# Side-chain swaps in a minibinder against a MADF domain-containing protein

The target was a MADF domain-containing protein from Obtectomera.

Target sequence: MANNMSNEETFKFIELYQSENCLWNPKNKYHKSKNVINDSWKRIADTMGVPVHEIKKKKESLMTTFRTNMKKKI

Starting binder: MSEKLKKLKEEAAEVLIDFLEEELPEFSEEKKEKVKRKIKEYVSSFEESDAGVLAGIILVKSNPSDDDKRIIKEFLKRLAQ

Computed backbone of the complex, before any changes:
């Protein structure tokens, strides 16, 4: 897995993601609120110093990594 | 030994166990216990270079697509064999 995303950036992203309860908790009353969800992604992006679309790309790259690993499991 | 890596492993295992309980409730208690043991072995094998895999597992929890659910269910079924 060679890309510009470091292990430290991955740890930081996950910590920020986990702090945004509305992004991951289906029981959060704002989980389906587009404005609240967009604000949550904006906060993560601002903290990491990149545009929101780059954070969303990072999330998709991590999702692809997980899918590939699970399909390969012995 | 990274404390952050240990936390990711614990959280990823919890996500997979939750999927097992929610998506494969028809598994016997014996089969569920075998799969839970295998889940813990799976995440335990990861190193820091695998942080992306663990992160992806944590990320899928919030809004898994039908394909994500299928991939995870097939993985858990393979662990049960």
């Amino acid at each position: 897995m060679a890309n510009n995303m470091s292990n430290e950036e991955t740890f930081k992203f996950i910590e920020l993601y986990q702090s945004e309860n509305c992004l991951w908790n289906p029981k959060n009353k704002y989980h389906k609120s587009k404005n609240v969800i967009n604000d949550s992604w904006k906060r993560i992006a601002d903290t990491m110093g990149v545009p929101v679309h780059e954070i969303k790309k990072k999330k998709e790259s991590l999702m692809t990594t997980f899918r590939t690993n699970m399909k390969k499991k012995i | 030994m990274s404390e952050k890596l240990k936390k990711l492993k614990e959280e990823a295992a919890e996500v997979l166990i939750d999927f097992l309980e929610e998506e494969l409730p028809e598994f016997s208690e014996e089969k569920k216990e075998k799969v839970k043991r295998k889940i813990k072995e799976y995440v335990s094998s990861f190193e820091e270079s695998d942080a992306g895999v663990l992160a992806g597992i944590i990320l899928v929890k919030s809004n898994p697509s039908d394909d994500d659910k299928r991939i995870i269910k097939e993985f858990l079924k393979r662990l049960a064999q």

All structures and outcomes here were computed, and none has been tested by experiment.

## 1. E11S+G52P+S62G

The variant E11S+G52P+S62G was a better predicted binder than the starting design and became the current lead. In the binder's first helix, serine kept the hydrogen bond that E11 had made to target Q18. In the third, proline only grazed the target, as G52 had. Binder S62 had hydrogen-bonded to target Y17 and rested against W24, whereas glycine bonded through its backbone to target H31. No single swap could be credited with the gain.

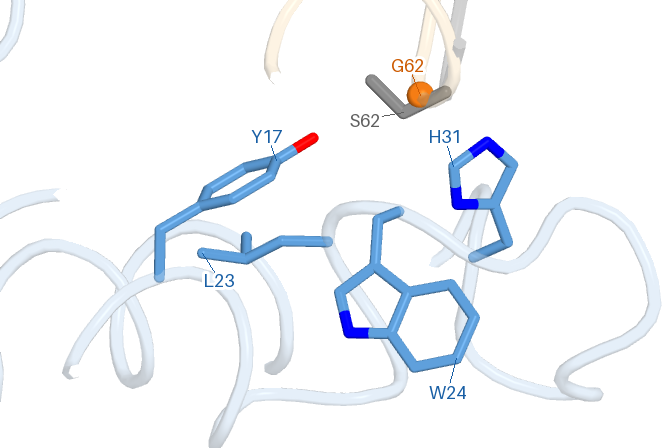
S62G beside target Y17, L23, W24 and H31, with the old side chain gray, the new one orange and target residues blue. The close-ups each come from a single predicted structure, whose polar contacts are dashed; the text goes by what most predictions agree on, which may be fewer bonds.

## 2. G56E

G56E was predicted to diminish binding greatly and was discarded. The glycine, midway along the third helix, had lain close to target L62, M63 and F66. Glutamate pressed against target L62, T65 and F66 and hydrogen-bonded to the F66 backbone, while binder A55 lost its contact with target L62. A charged side chain probably fitted badly in this tight, largely nonpolar space.

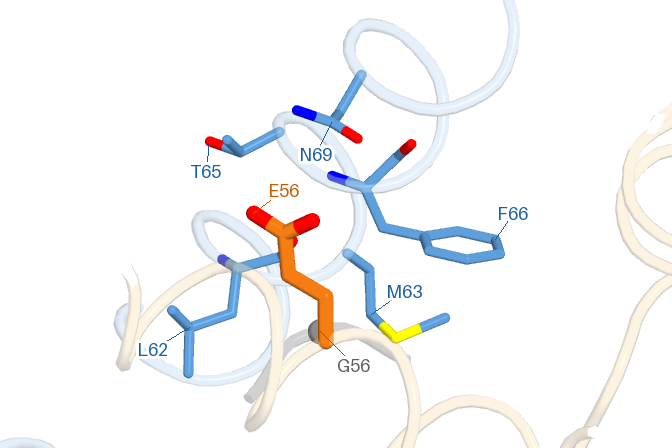
G56E among target L62, M63, T65, F66 and N69.

## 3. G62V

With G62V, predicted affinity was essentially unchanged, so glycine stayed. Valine gave up the backbone hydrogen bond to target H31 and nestled against target Y17, W41 and K59, while binder I58 lost contact with target Q18. The gains and losses may have cancelled.

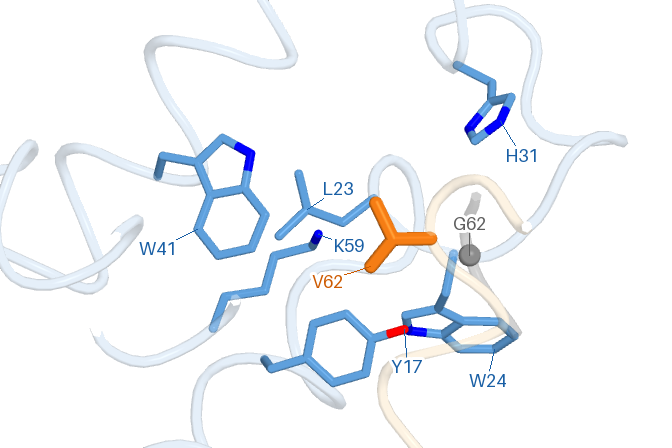
G62V near target Y17, W24, H31, W41 and K59.

## 4. K61R

K61R was predicted to boost binding, and this variant became the current lead. Late in the third helix, lysine had only brushed target W24 and P26, whereas arginine lay against W24. Its flat, charged guanidinium group is well suited to an aromatic ring, although that contact alone did not establish the cause of the gain.

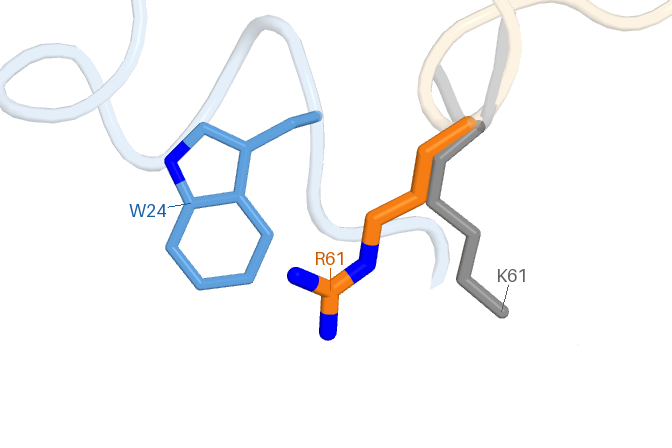
K61R beside target W24.

## 5. I58F

I58F gave a poorer predicted binder and was dropped. The isoleucine, in the third helix, had fitted against target I14, Y17 and Q18, and phenylalanine retained only I14 and Q18. In the first helix, binder K4, L8 and S11 lost their contacts with target F11, I14 and Q18, respectively. The larger ring may have crowded that neighboring helix.

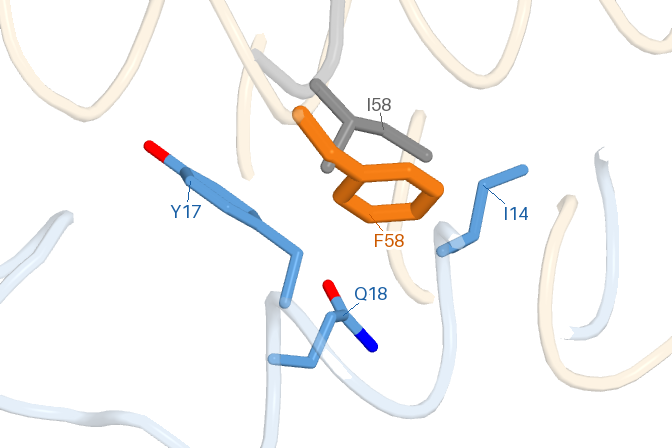
I58F against target I14, Y17 and Q18.

## 6. Y42V

Predicted affinity decreased with Y42V, and tyrosine was retained. From the second helix, it had reached across to hydrogen-bond with target N69 and lie against M70 and K73. Valine made no lasting contact with the target, presumably because it was too short and had no hydroxyl group.

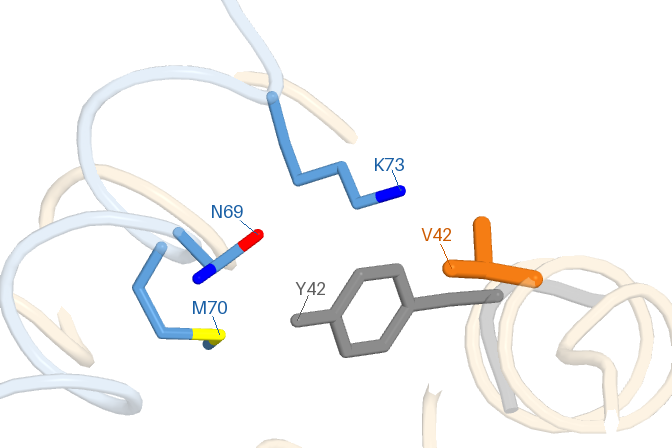
Y42V facing target N69, M70 and K73.

## 7. F46W

F46W was also a poorer predicted binder than the current lead, which stood. In the loop before the third helix, phenylalanine had skimmed target N69, and tryptophan did little more at N69 and M70. Some contacts formed elsewhere, but binder Y42, I72 and E74 lost theirs with target K73, M70 and I74, respectively. The extra bulk seemed to unsettle nearby packing.

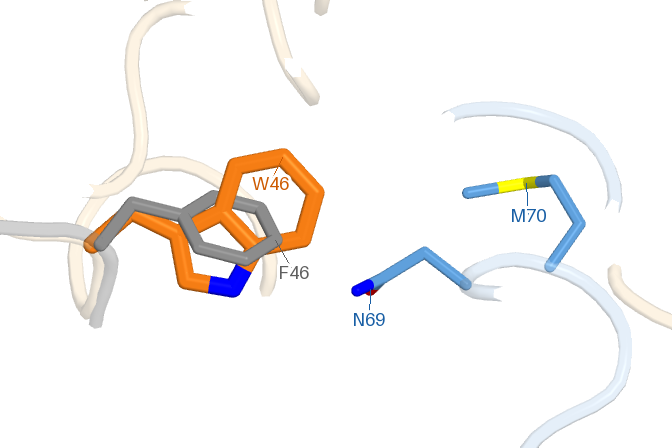
F46W near target N69 and M70.

## 8. K4I

K4I was predicted to diminish binding and was not kept. Lysine and isoleucine both rested on target F11 from the start of the first helix, so the contacts offered no clear explanation. Lysine's positive charge may have mattered, since it formed a salt bridge with target E15 or E8 in some other models.

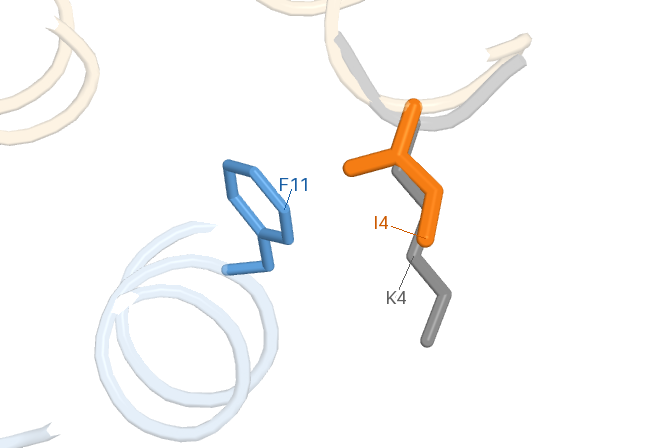
K4I against target F11.

## 9. I71M+F75R+R78A

For I71M+F75R+R78A, predicted affinity decreased, and none of these fourth-helix swaps was carried forward. Methionine kept isoleucine's contacts with target M70 and K71 and added F66 and R67. Arginine, like F75 before it, met target M70 and K73, and also I74, but brought a positive charge near that lysine. Alanine lost the packing and backbone hydrogen bond that R78 had made with target I74. Either of the last two swaps could have been costly, but neither was tested alone.

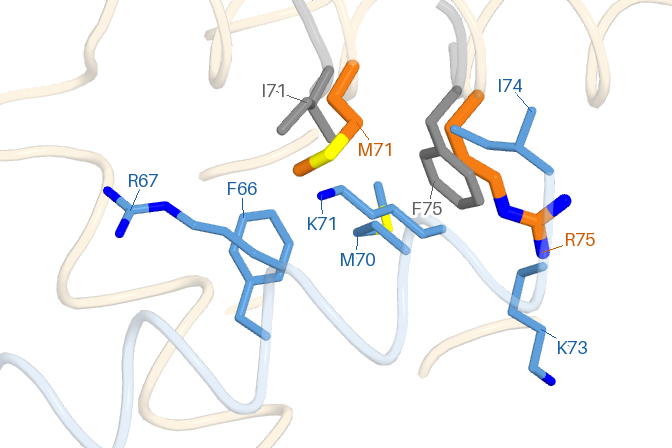
I71M and F75R along target F66, R67, M70, K71, K73 and I74.

## 10. A51V

Predicted affinity increased with A51V, making this variant the current lead. Near the start of the third helix, alanine had packed only against target F11. Valine reached N7 and T10 as well, and binder E48 gained a hydrogen bond to target N7 while losing contact with F11. The two added methyl groups probably filled spare room at this edge of the interface.

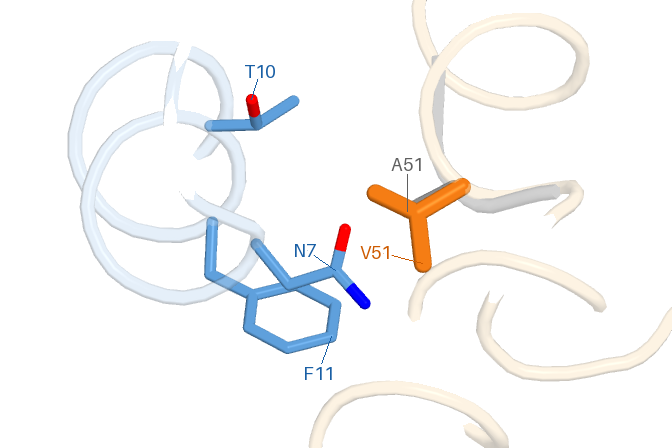
A51V against target N7, T10 and F11.

## 11. L5K+I58L+I72L

L5K+I58L+I72L was a much poorer predicted binder and was set aside. In the first helix, lysine settled on target F11, which L5 had hardly reached. Leucine at binder position 58 kept target I14 and Q18 but lost Y17, while leucine at 72 preserved isoleucine's contacts with target F66 and M70. Binder L59 also lost target M63, and binder G62 its backbone hydrogen bond to target Y17. Looser packing around Y17 may have contributed, though the swaps' effects could not be separated here.

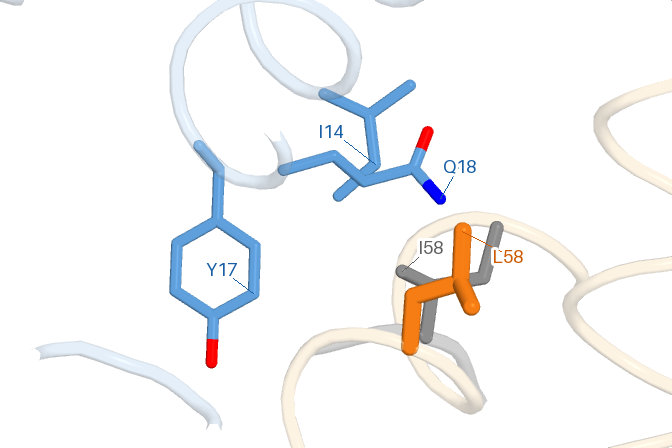
I58L beside target I14, Y17 and Q18.

## 12. I72L

On its own, I72L was predicted to diminish binding, so the current lead held. This fourth-helix isoleucine had touched both target F66 and M70, but leucine kept only F66, and binder L59 again lost target M63. Side-chain shape apparently mattered even at equal size. The decline was smaller than with the triple swap, suggesting that L5K, I58L or both had added to that loss.

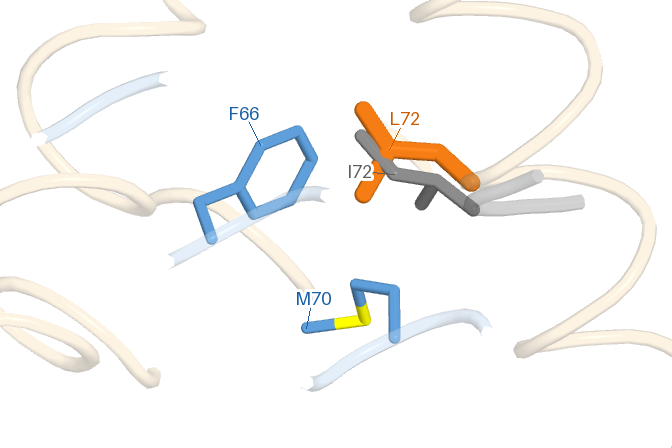
I72L beside target F66 and M70.

## 13. A55Y+E74L+F75D

Predicted affinity decreased sharply with A55Y+E74L+F75D, and all three swaps were discarded. In the third helix, alanine had sat against target I14 and L62, and tyrosine extended to T10 and F11 too. In the fourth, leucine scarcely met target I74, against which E74 had rested, and aspartate kept target M70 but lost the contacts of F75 with K73 and I74. Binder Y42 also lost its hydrogen bond to target N69. Crowding at position 55 and the loss of a nonpolar ring at 75 were both plausible causes.

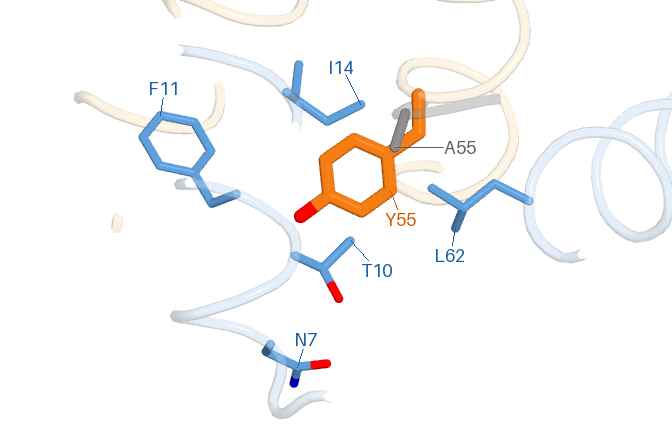
A55Y among target N7, T10, F11, I14 and L62.

## 14. I58F

I58F, now in a binder carrying V51, was predicted to diminish binding substantially and was not adopted. This time phenylalanine kept isoleucine's contacts with target I14, Y17 and Q18. However, binder L8 again lost target I14, and the hydrogen bonds from binder E48 to target N7 and from the binder L59 backbone to target Y17 disappeared. In both settings, the ring appeared to fit at its neighbors' expense.

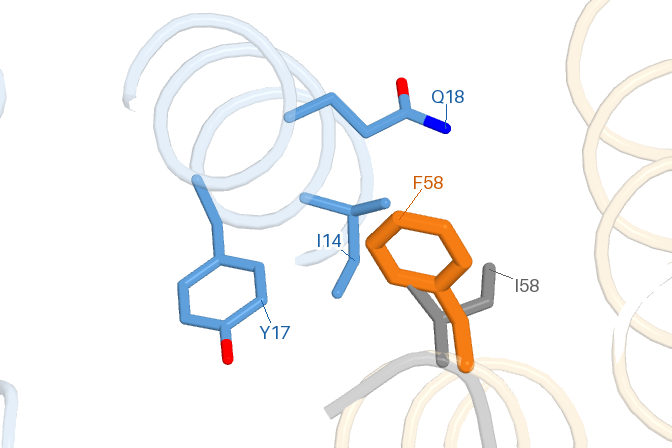
I58F beside target I14, Y17 and Q18.

## 15. R61Q

R61Q left predicted affinity about level, and arginine remained. In this comparison, arginine only brushed target W24 and P26, while glutamine packed against W24. The position therefore seemed not to require a positive charge, and contact with W24 did not by itself explain the earlier gain over lysine.

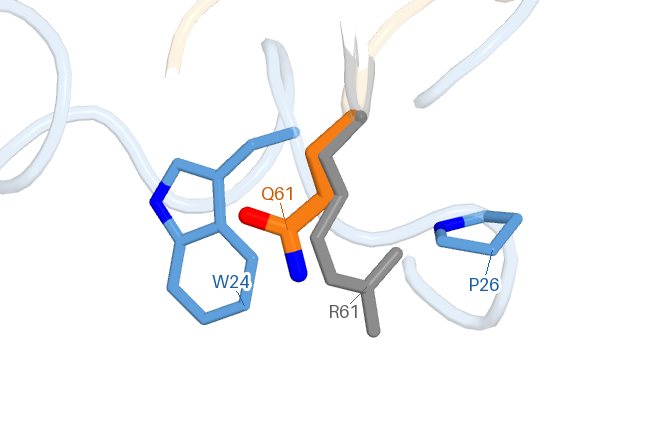
R61Q near target W24 and P26.

## 16. P52R

The P52R variant was a poorer predicted binder and was dropped. Proline had only light contact with target N7, L62 and T65. Arginine hydrogen-bonded to the backbone of target M5 and leaned on target L62, but the hydrogen bonds from binder E48 to target N7 and binder G62 to target Y17 were lost. The long side chain may have nudged the third helix out of position.

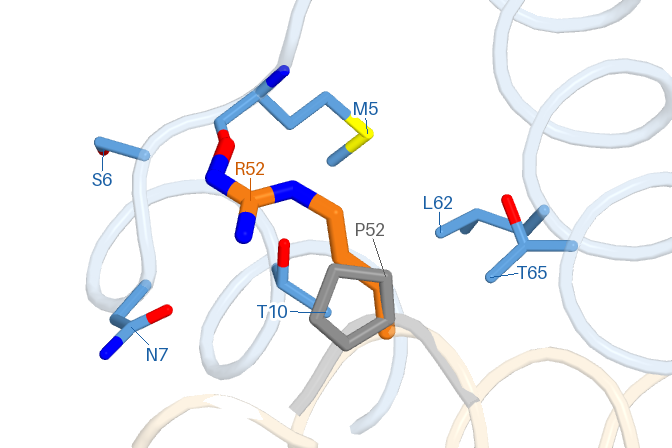
P52R near target M5, N7, L62 and T65.

## 17. I57V

I57V made no appreciable difference to predicted binding, and the current lead stayed as it was. Both side chains met target F66 from the third helix, so isoleucine's extra carbon appeared dispensable.

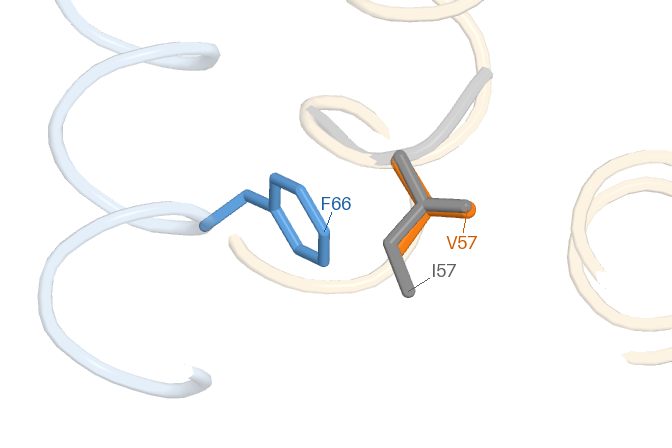
I57V against target F66.

## The best design and what the target favors

The best design, from variant 10, carried E11S+A51V+G52P+K61R+S62G and was a much better predicted binder than the starting design.

Final binder: MSEKLKKLKESAAEVLIDFLEEELPEFSEEKKEKVKRKIKEYVSSFEESDVPVLAGIILVRGNPSDDDKRIIKEFLKRLAQ

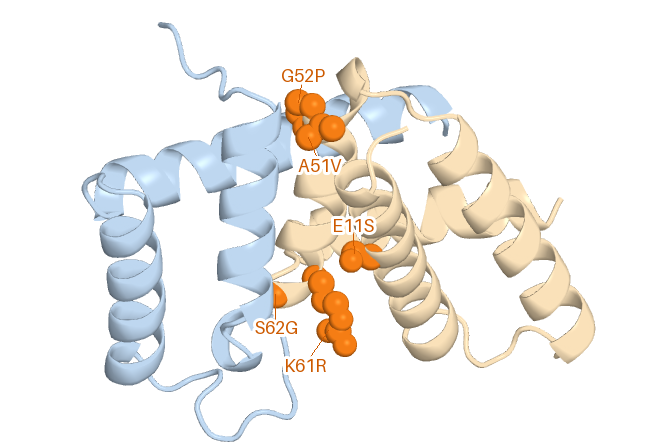
The final complex, with the target pale blue, the binder pale orange and the side chains that differ from the start shown as orange spheres.

The predictions favor a closely fitted, largely nonpolar third helix. Binder A55, I58, L59 and V60 covered the target surface formed by F13, I14, Y17, L62, M63 and F66, although L59 and V60 were never varied. The preferred residues were valine at binder position 51 against target N7, T10 and F11, glycine at 56, and isoleucine at 58. There was more latitude at 57 (isoleucine or valine), 61 (arginine or glutamine) and 62 (glycine or valine).

On the flanks, the models favor lysine at binder position 4 beside target E8 and F11, tyrosine at 42 to reach target N69, M70 and K73, and isoleucine at 72 against target F66 and M70. Binder F75 and R78 also seem worth keeping near target I74, though they were changed only alongside other residues.

The predictions argue against glutamate at binder position 56 and against extra bulk at 46, 52, 58 and possibly 55. Larger side chains often touched more of the target while their neighbors lost contacts, so a swap is best judged across the whole interface.